The target was a DUF1273 domain-containing protein from Clostridia.

Target sequence: MVIAFLGHSDFIGWAEYESTMMHLLKAIIGEEAVDFYLGGYGNFDSFAYECCRKYKLNNKRCNLVFVTPYVTEEYQRTRLQYEKERYDCILYPEIEDKPLRFAITYRNRAMIDSADVVIAYIRKTYGGAYKTYRYAIGKNKTVINLADEEALQRFCI

Starting nanobody, numbered sequentially along its chain: DVQLVESGGGLVQPGGSLRLSCAASGRISSDNPMGWFRQAPGKEREFVVAILSGGRIMDAVSLEGRFTISRDNAKNTVYLQINSLRPEDTAVYYCASTRSGSNGGVVYPEFYDYWGQGTLVTVSS

The predicted pose of the binder on its target:
């Protein structure tokens, strides 16, 4: 099972949503092996990473995957080395021949295309997180928006 | 109707390098995900590296970048370059392939439909 995460970079609901996220992960994953696709920037992505790390402490069939936005030599020597300390696997997207200004868009699509479930936090109808959310909907992905209480009722949360 | 044959295993010294080959026969497209796994004596089969559909590469961070995958589409062959060999790299190395267009799960053996027989790599002084 692959779970991807997307949400607003200005997310501030850590204390409010941590328990919800942990229960949601247990409900979705059950006894299955899981890959967590991570590596966005901003507060929601940091929140998702920490929740997945805590989930992994009690679940052996769990893999933290960093989906790198860049493959340049400079990025690999610098920032990717930091991320390697925090993850089990690195996913290198096929963006070597793409303009660097689109690297985040192609990374986000790679995450969504592989995902079985997308856990989101979307309250705004603009910005990069919202655009990625619309891409996921257009691909008919299972998307669970933490900002939507009706969506959470399916998981008794 | 797909056969995978690994080759290039053998005895090497610590710090050495080795290149394994996986020749595919039958109906394997260059768009199919292919992966390398290894199994040391008494251990479970461990993910090493995969090349996904579209050419994306996923590697295991614990292997410290010492394992590099490449594909030669003209030869229908996948390679595993192993550098800075250590005694703990001693294992049977397997290549694997799937017909799945999904890339989710390439780190798990159950994702793959086809397996080679394996090639033994022994690292000893």
């Amino acid at each position: 099972m692959v779970i991807a995460f997307l949400g607003h970079s200005d997310f501030i609901g850590w204390a409010e949503y941590e328990s919800t996220m942990m229960h949601l992960l247990k409900a979705i994953i059950g006894e299955e092996a899981v890959d967590f696709y991570l590596g966005g920037y901003g507060n929601f992505d940091s929140f998702a990473y920490e929740c997945c790390r805590k989930y992994k402490l009690n679940n052996k069939r769990c893999n933290l995957v960093f989906v790198t936005p860049y493959v340049t030599e400079e990025y690999q020597r610098t920032r990717l080395q930091y991320e390697k300390e925090r993850y089990d696997c690195i996913l290198y997207p096929e963006i070597e021949d793409k303009p660097l200004r689109f690297a985040i868009t192609y990374r986000n699509r790679a995450m969504i295309d592989s995902a079985d479930v997308v856990i989101a936090y979307i309250r705004k109808t603009y910005g990069g997180a919202y655009k990625t959310y619309r891409y996921a909907i257009g691909k008919n992905k299972t998307v669970i928006n933490l900002a939507d209480e009706e969506a959470l009722q399916r998981f008794c949360i | 109707d797909v056969q995978l044959v690994e080759s290039g295993g053998g005895l090497v010294q610590p710090g050495g390098s080795l290149r394994l080959s996986c020749a595919a026969s039958g109906r394997i497209s260059s768009d199919n995900p292919m992966g390398w796994f290894r199994q040391a004596p008494g251990k479970e089969r461990e993910f090493v590296v995969a090349i996904l559909s579209g050419g994306r590469i996923m590697d295991a961070v614990s292997l410290e970048g010492r394992f590099t995958i490449s594909r030669d589409n003209a030869k229908n062959t996948v390679y595993l370059q192993i550098n800075s060999l250590r005694p703990e790299d001693t294992a049977v190395y397997y290549c694997a392939s799937t017909r799945s267009g999904s890339n989710g799960g390439v780190v798990y053996p159950e994702f793959y439909d086809y397996w080679g027989q394996g090639t033994l790599v022994t690292v000893s002084s």

All structures and binding effects described here were predicted by computation, not measured.

The first round made the change Gly104Lys in the binder's CDR3 loop, where the glycine had only grazed the target's Val2. The change was predicted to leave the binder holding the target less tightly. The variant could not be placed on the target with confidence, so its contacts offered no explanation. A long, charged side chain may have been hard to fit where glycine had needed almost no room.

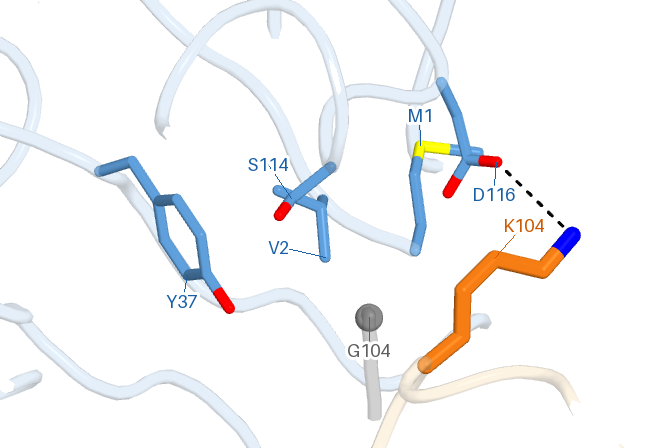
Gly104Lys, with the old residue in gray, the new one in orange and target residues Met1, Val2, Tyr37, Ser114 and Asp116 in blue. These views use one predicted model apiece and draw its polar contacts as dashes; the text follows the consensus of the predictions, so the two can differ.

Round two paired Met58Val in CDR2 with Gly104His. The methionine had rested against the target's Tyr37, Val65, Cys89 and Leu91, while the glycine lay near its Val2. For the binder carrying both changes, the modelled association was strongly disfavored relative to the running best, still the starting design. No reliable binding arrangement emerged. Valine may have been too short for that hydrophobic patch, or histidine too bulky for the loop, but the two effects could not be separated.

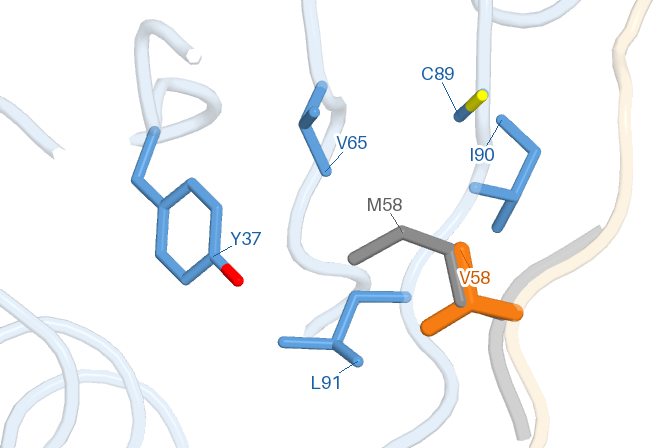
Met58Val, laid onto the earlier design's pose, with target residues Tyr37, Val65, Cys89 and Leu91.

Round three tried Leu52Ala, at a CDR2 leucine that had lightly brushed the target's Leu91. No effect on affinity was expected, and the starting design stayed. Alanine made no lasting contact, but the binder's Arg56 settled against target Leu91 and its Tyr108 gained a hydrogen bond to target Asn63. The leucine had probably contributed little, or these gains covered its loss.

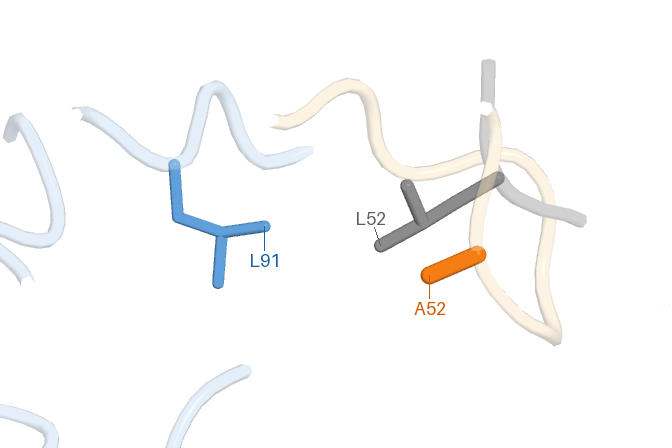
Leu52Ala beside the target's Leu91.

In round four, Gly104Arg replaced the glycine next to the target's Val2. Versus the running best, this variant was predicted to be much the weaker binder. Its position on the target was uncertain. As with lysine, either size or positive charge could have been the obstacle.

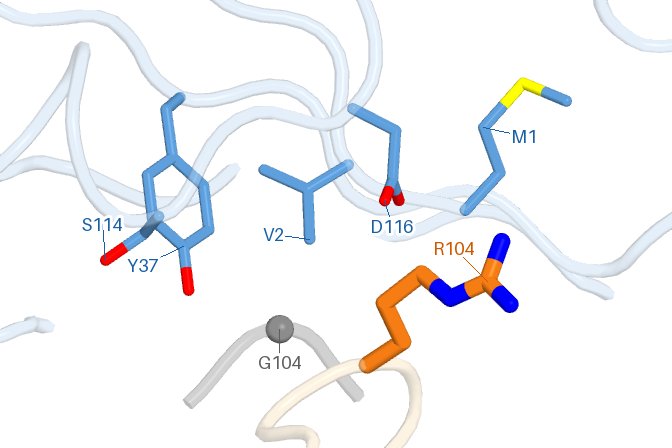
Gly104Arg with target residues Met1, Val2, Tyr37, Ser114 and Asp116.

Round five brought Val107Ile, at a CDR3 valine that leaned on the target's Asn63. In the prediction, the binder held on about as tightly as before, so the change was not kept. Isoleucine met the same asparagine, and the binder's Leu52 and Arg56 both closed in on target Leu91. The extra carbon apparently found little to do against a polar partner.

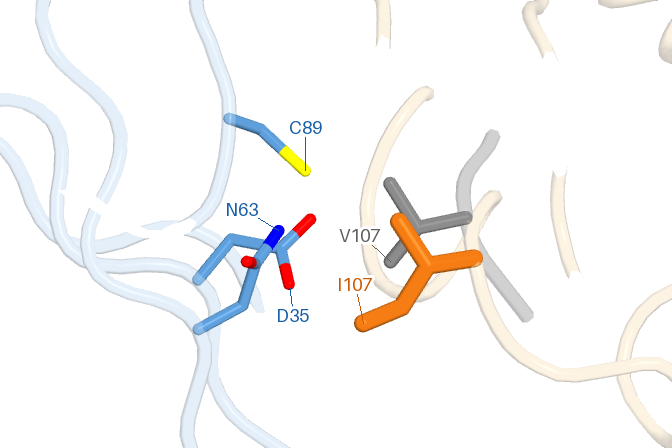
Val107Ile with target residues Asp35, Asn63 and Cys89.

Round six tested Gly104Tyr, putting an aromatic ring where glycine had skimmed the target's Val2. For this binder, the computed association was heavily disfavored relative to the running best. Again there was no trustworthy pose. Since tyrosine is neutral, charge alone could not explain the pattern at this position. More likely, the loop needed glycine's small size or its unusual backbone freedom.

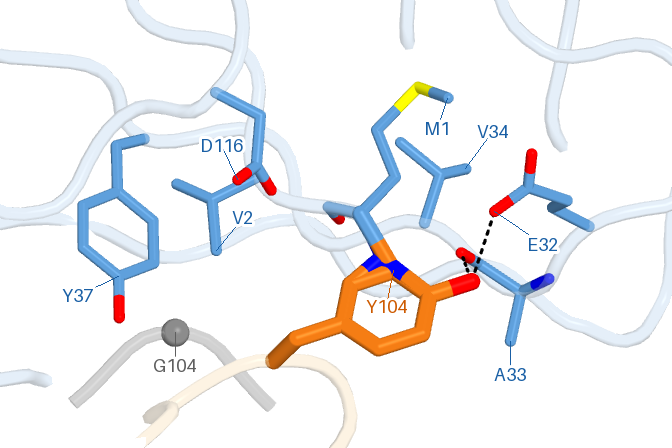
Gly104Tyr with target residues including Val2, Glu32, Ala33, Val34 and Tyr37.

Round seven combined Leu52Ile and Asp59Asn in CDR2. The leucine had made only glancing contact with target Leu91. The aspartate had formed a backbone hydrogen bond with target Ile90, and had both rested on and hydrogen-bonded to target Tyr92. The predicted effect on affinity was strongly beneficial, and the variant became the running best.

Ile52 now sat snugly against Leu91, while Asn59 kept the backbone bond and the Tyr92 packing but lacked the hydrogen bond to that tyrosine. Isoleucine branches closer to the backbone than leucine does, which may have brought its hydrophobic surface within reach. This round alone could not assign the credit to either change.

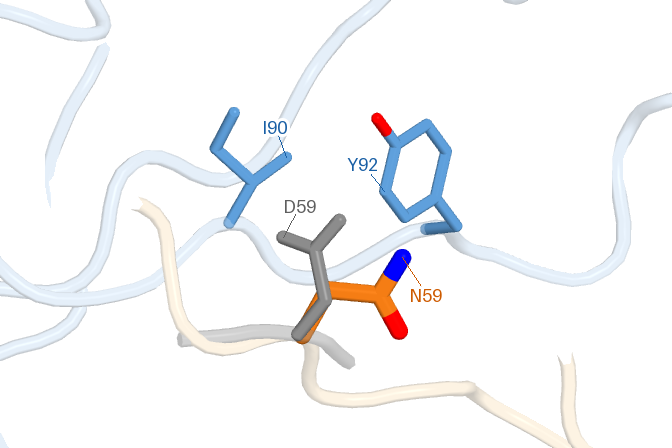
Asp59Asn with the target's Ile90 and Tyr92.

Round eight made Glu110Asp, shortening a CDR3 side chain that formed a salt bridge with the target's Arg61. Versus the running best, the variant was predicted to be the stronger binder, and it was carried forward. Aspartate formed the same bridge, so the contacts did not explain the gain. Perhaps the shorter side chain gave up less freedom when held in place.

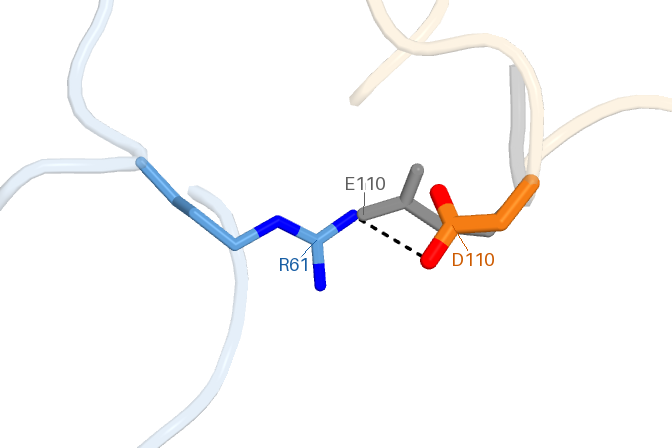
Glu110Asp beside the target's Arg61.

Round nine introduced Arg56Leu in CDR2. The arginine had lain across the target's Leu91, Pro93 and Ala110 and formed a salt bridge with its Asp113. The change left the binder gripping more tightly in the prediction, making this the new running best.

Leucine covered the same hydrophobic residues without the salt bridge. Nearby, the binder's Gly55 gained a backbone hydrogen bond with target Glu94, and its Ile57 nestled against target Tyr92 and Glu94. Packing was lost between binder Met58 and target Tyr37, and between binder Asn59 and target Tyr92. The patch probably suited a compact nonpolar side chain, and an exposed salt bridge is often worth little because water competes for both charges.

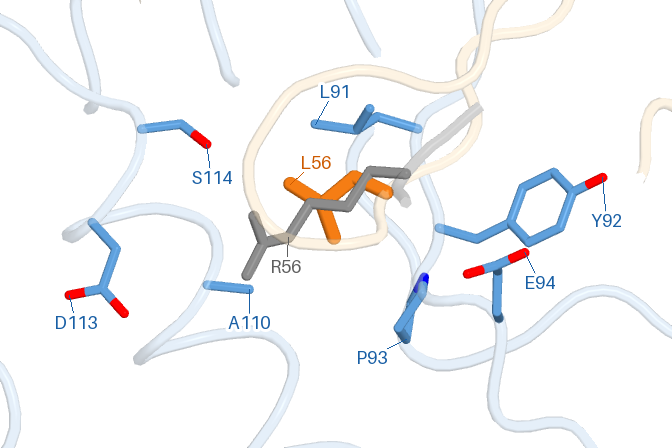
Arg56Leu with target residues including Leu91, Pro93, Glu94, Ala110 and Asp113.

Round ten joined Asn59Arg with Asn103Gly in CDR3. By now Asn59 was hydrogen-bonded to target Tyr92 as well as to the Ile90 backbone, and Asn103 to target Ser114. For the binder carrying the pair, the modelled association was on par with the running best, and neither change was kept. Arg59 retained the backbone bond, lay against Ile90 and traded the Tyr92 bond for one to target Gln76. Gly103 merely brushed target Val2, and the binder's Met58 regained target Tyr37. Gains and losses may have cancelled.

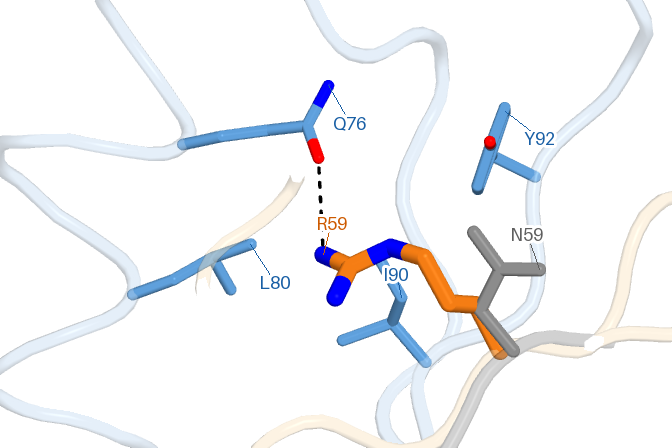
Asn59Arg with target residues Gln76, Leu80, Ile90 and Tyr92.

Round eleven tried Ser102Asn, at a CDR3 serine in faint contact with the target's Asp116. No effect on affinity was expected, and serine stayed. Asparagine found no consistent partner, although the binder's Tyr108 picked up a hydrogen bond to the backbone of target Arg61. Position 102 seemed to lie at the fringe of the interface.

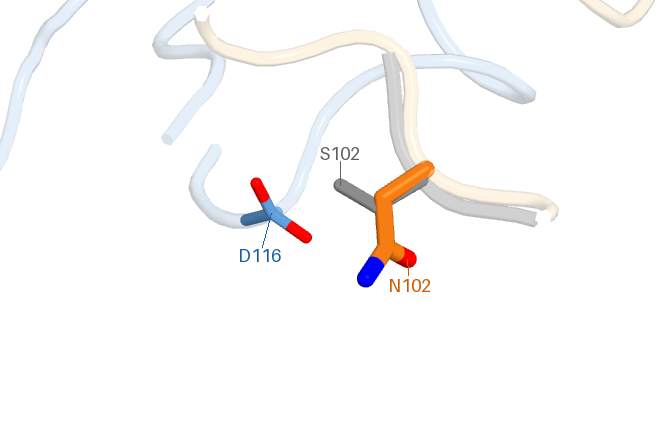
Ser102Asn near the target's Asp116.

Round twelve made Gly55Ala and Asn59Gly together. Gly55 had bonded backbone to backbone with target Glu94, and Asn59 had done so with target Ile90 while also hydrogen-bonding to Tyr92. Versus the running best, the variant was predicted to be a far weaker binder.

The binder shifted on the target, and those bonds disappeared. Ala55 moved onto target Leu91, which the binder's Ile52 and Leu56 lost. Gly59 only grazed target Cys89, which the binder's Phe47 let go. New contacts formed, including a backbone bond from Leu56 to target Tyr92, but apparently did not compensate. Restricting the backbone at one position, loosening it at the other, or both may have pushed CDR2 out of register with the target's strand.

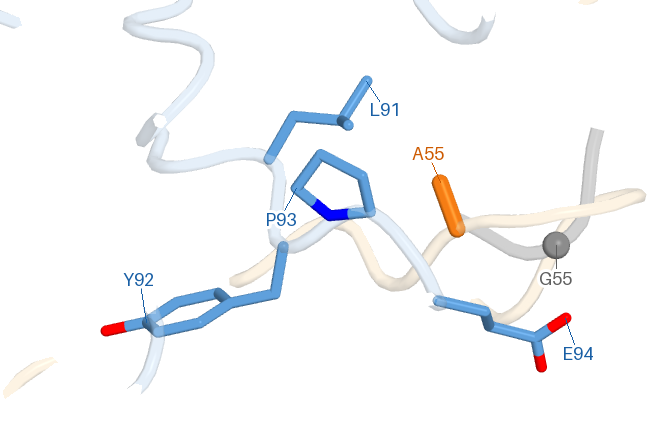
Gly55Ala, with the old binder laid onto the new pose, beside target residues Leu91, Tyr92, Pro93 and Glu94.

In round thirteen, Ser102Gly removed the side chain of the serine that skimmed target Asp116. The binder was predicted to hold the target about as tightly, and the running best stood. Glycine made no stable contact, which supported the idea that the serine added little.

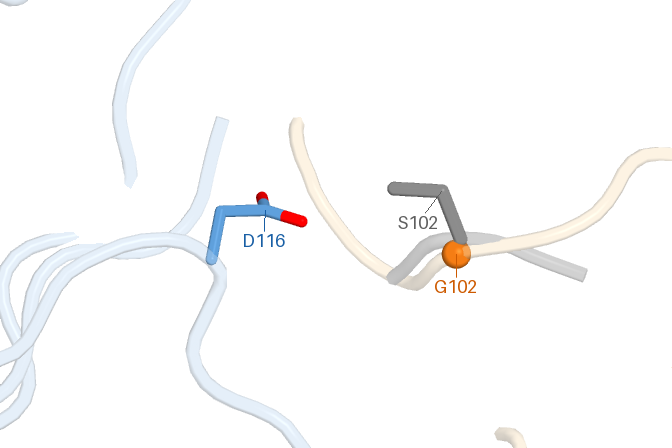
Ser102Gly near the target's Asp116.

Round fourteen restored a starting residue with Asn59Asp, where asparagine had bonded to target Ile90 and Tyr92. The computed association was on par with the running best, so asparagine remained. Aspartate kept both bonds and also leaned on Tyr92, while the binder's Gly55 and Ile57 lost their contacts with target Glu94. This pointed to Leu52Ile as the likelier source of the gain in round seven, though the binder had changed elsewhere since then.

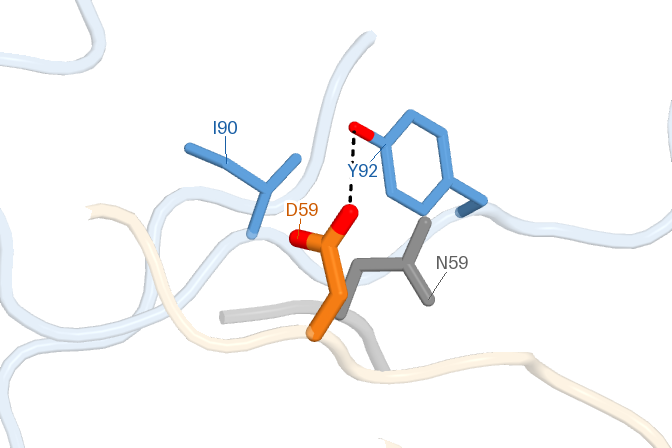
Asn59Asp with the target's Ile90 and Tyr92.

Round fifteen paired Ile57Leu with Asn103Arg. Ile57 had shared a backbone hydrogen bond with target Tyr92 and rested against it and Glu94, while Asn103 had bonded to target Ser114. The expected effect on affinity was negligible, and the pair was set aside. Leu57 reproduced isoleucine's contacts. Arg103 bonded backbone to backbone with target Met1, lay against Ser114 and formed a salt bridge with Asp116, but also approached the target's Lys141. Repulsion between those positive charges may have offset the new attractions.

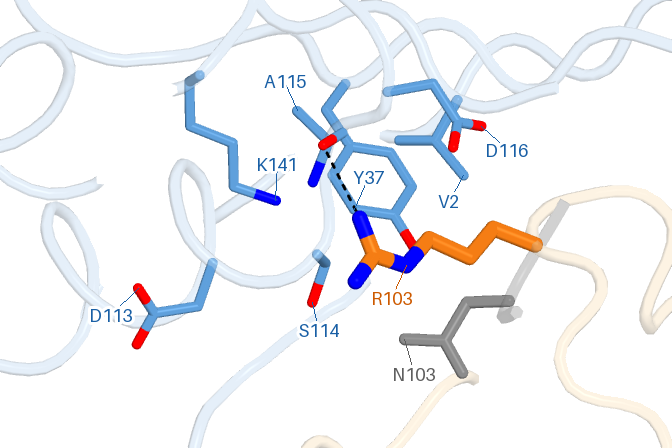
Asn103Arg with target residues including Val2, Ser114, Asp116 and Lys141.

Round sixteen tested Asn59Phe, again replacing the asparagine bonded to target Ile90 and Tyr92. Versus the running best, the variant was predicted to be an equally good binder and was not adopted. Phenylalanine preserved the backbone bond to Ile90 and pressed against both residues, without the Tyr92 hydrogen bond. The backbone here seemed to matter more than the side chain's identity.

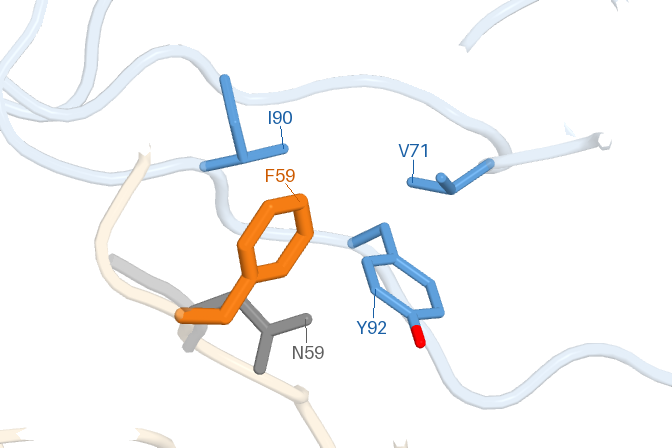
Asn59Phe with target residues Val71, Ile90 and Tyr92.

Round seventeen combined Leu56Phe and Val107Ile. The leucine had covered target Leu91, Pro93 and Ala110, and the valine had met target Asn63. Together the changes left predicted binding about as tight as before, and neither was retained. Phe56 kept leucine's partners and also reached target Tyr92 and Tyr106, while Ile107 stayed on Asn63. Leucine had perhaps already captured most of what this patch offered.

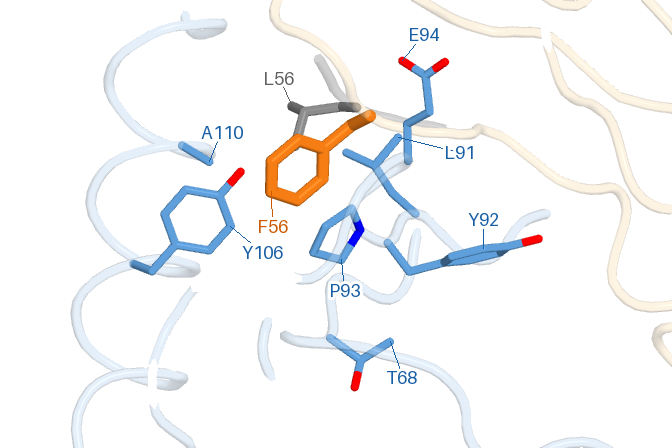
Leu56Phe with target residues including Leu91, Tyr92, Pro93, Tyr106 and Ala110.

Round eighteen made Ser102Tyr and Tyr108His in CDR3. The serine had brushed target Asp116, while Tyr108 had lain against target Ala33 and Arg61 and hydrogen-bonded to the backbone of Cys62. For the binder carrying both, the modelled association was strongly disfavored relative to the running best.

His108 kept the packing but lost the hydrogen bond, and Tyr102 hardly engaged Asp116. In CDR2, Gly55 lost its bond to target Glu94 and Ile57 its packing against target Tyr92 and Glu94, although Asn59 gained packing against Tyr92. Histidine may have been too short to replace tyrosine's hydroxyl, but the added bulk at position 102 could also have been responsible.

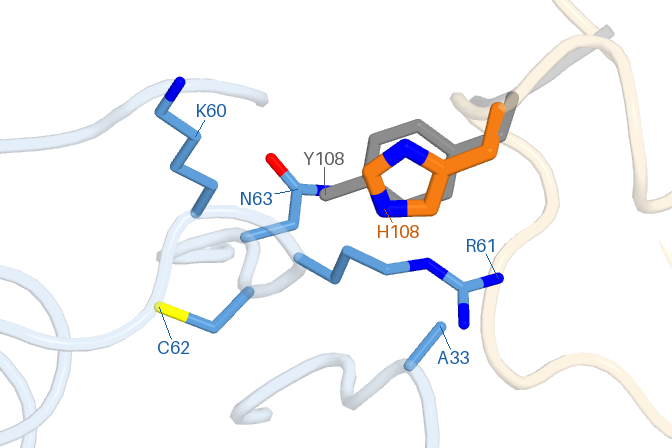
Tyr108His with target residues Ala33, Lys60, Arg61, Cys62 and Asn63.

The best design overall came from round nine and carried Leu52Ile, Arg56Leu, Asp59Asn and Glu110Asp. It was predicted to bind far better than the starting nanobody, with a confidently modelled interface.

Final sequence: DVQLVESGGGLVQPGGSLRLSCAASGRISSDNPMGWFRQAPGKEREFVVAIISGGLIMNAVSLEGRFTISRDNAKNTVYLQINSLRPEDTAVYYCASTRSGSNGGVVYPDFYDYWGQGTLVTVSS

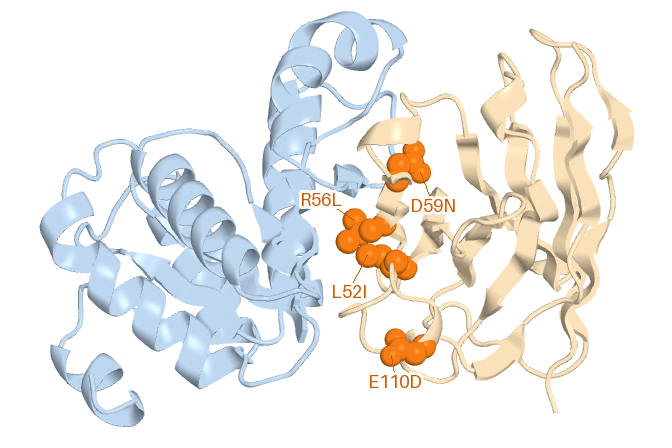
The whole final complex, with the target in pale blue, the binder in pale orange and the side chains that differ from the start as orange spheres.

Taken together, the predictions favored a binder that ran along the target's strand and flanking residues from Asp88 to Glu94, held by backbone hydrogen bonds from binder positions 55, 57, 59 and 61. Hydrophobic side chains surrounded that pairing: Ile52 on target Leu91, leucine or phenylalanine at 56 over target Pro93 and Ala110, isoleucine or leucine at 57 on target Tyr92, and Met58 on target Val65, Cys89 and Leu91. Position 59 accepted polar, charged and aromatic residues that preserved its backbone bond. In the binder's untested framework, Phe47 and Val61 met target Cys89, and Glu64 formed a salt bridge with target Lys84.

In CDR3, the predictions favored glycine at 104 and aspartate over glutamate at 110, opposite target Arg61. They also supported keeping Tyr108, with its bond to the target's backbone. Valine or isoleucine served at 107, and small residues were interchangeable at 102. They argued against large side chains at 104, and against the pairs Met58Val with Gly104His, Gly55Ala with Asn59Gly, and Ser102Tyr with Tyr108His. Extra contacts alone often brought no predicted benefit, and the favored design combined a close hydrophobic fit around target Leu91 with intact backbone pairing.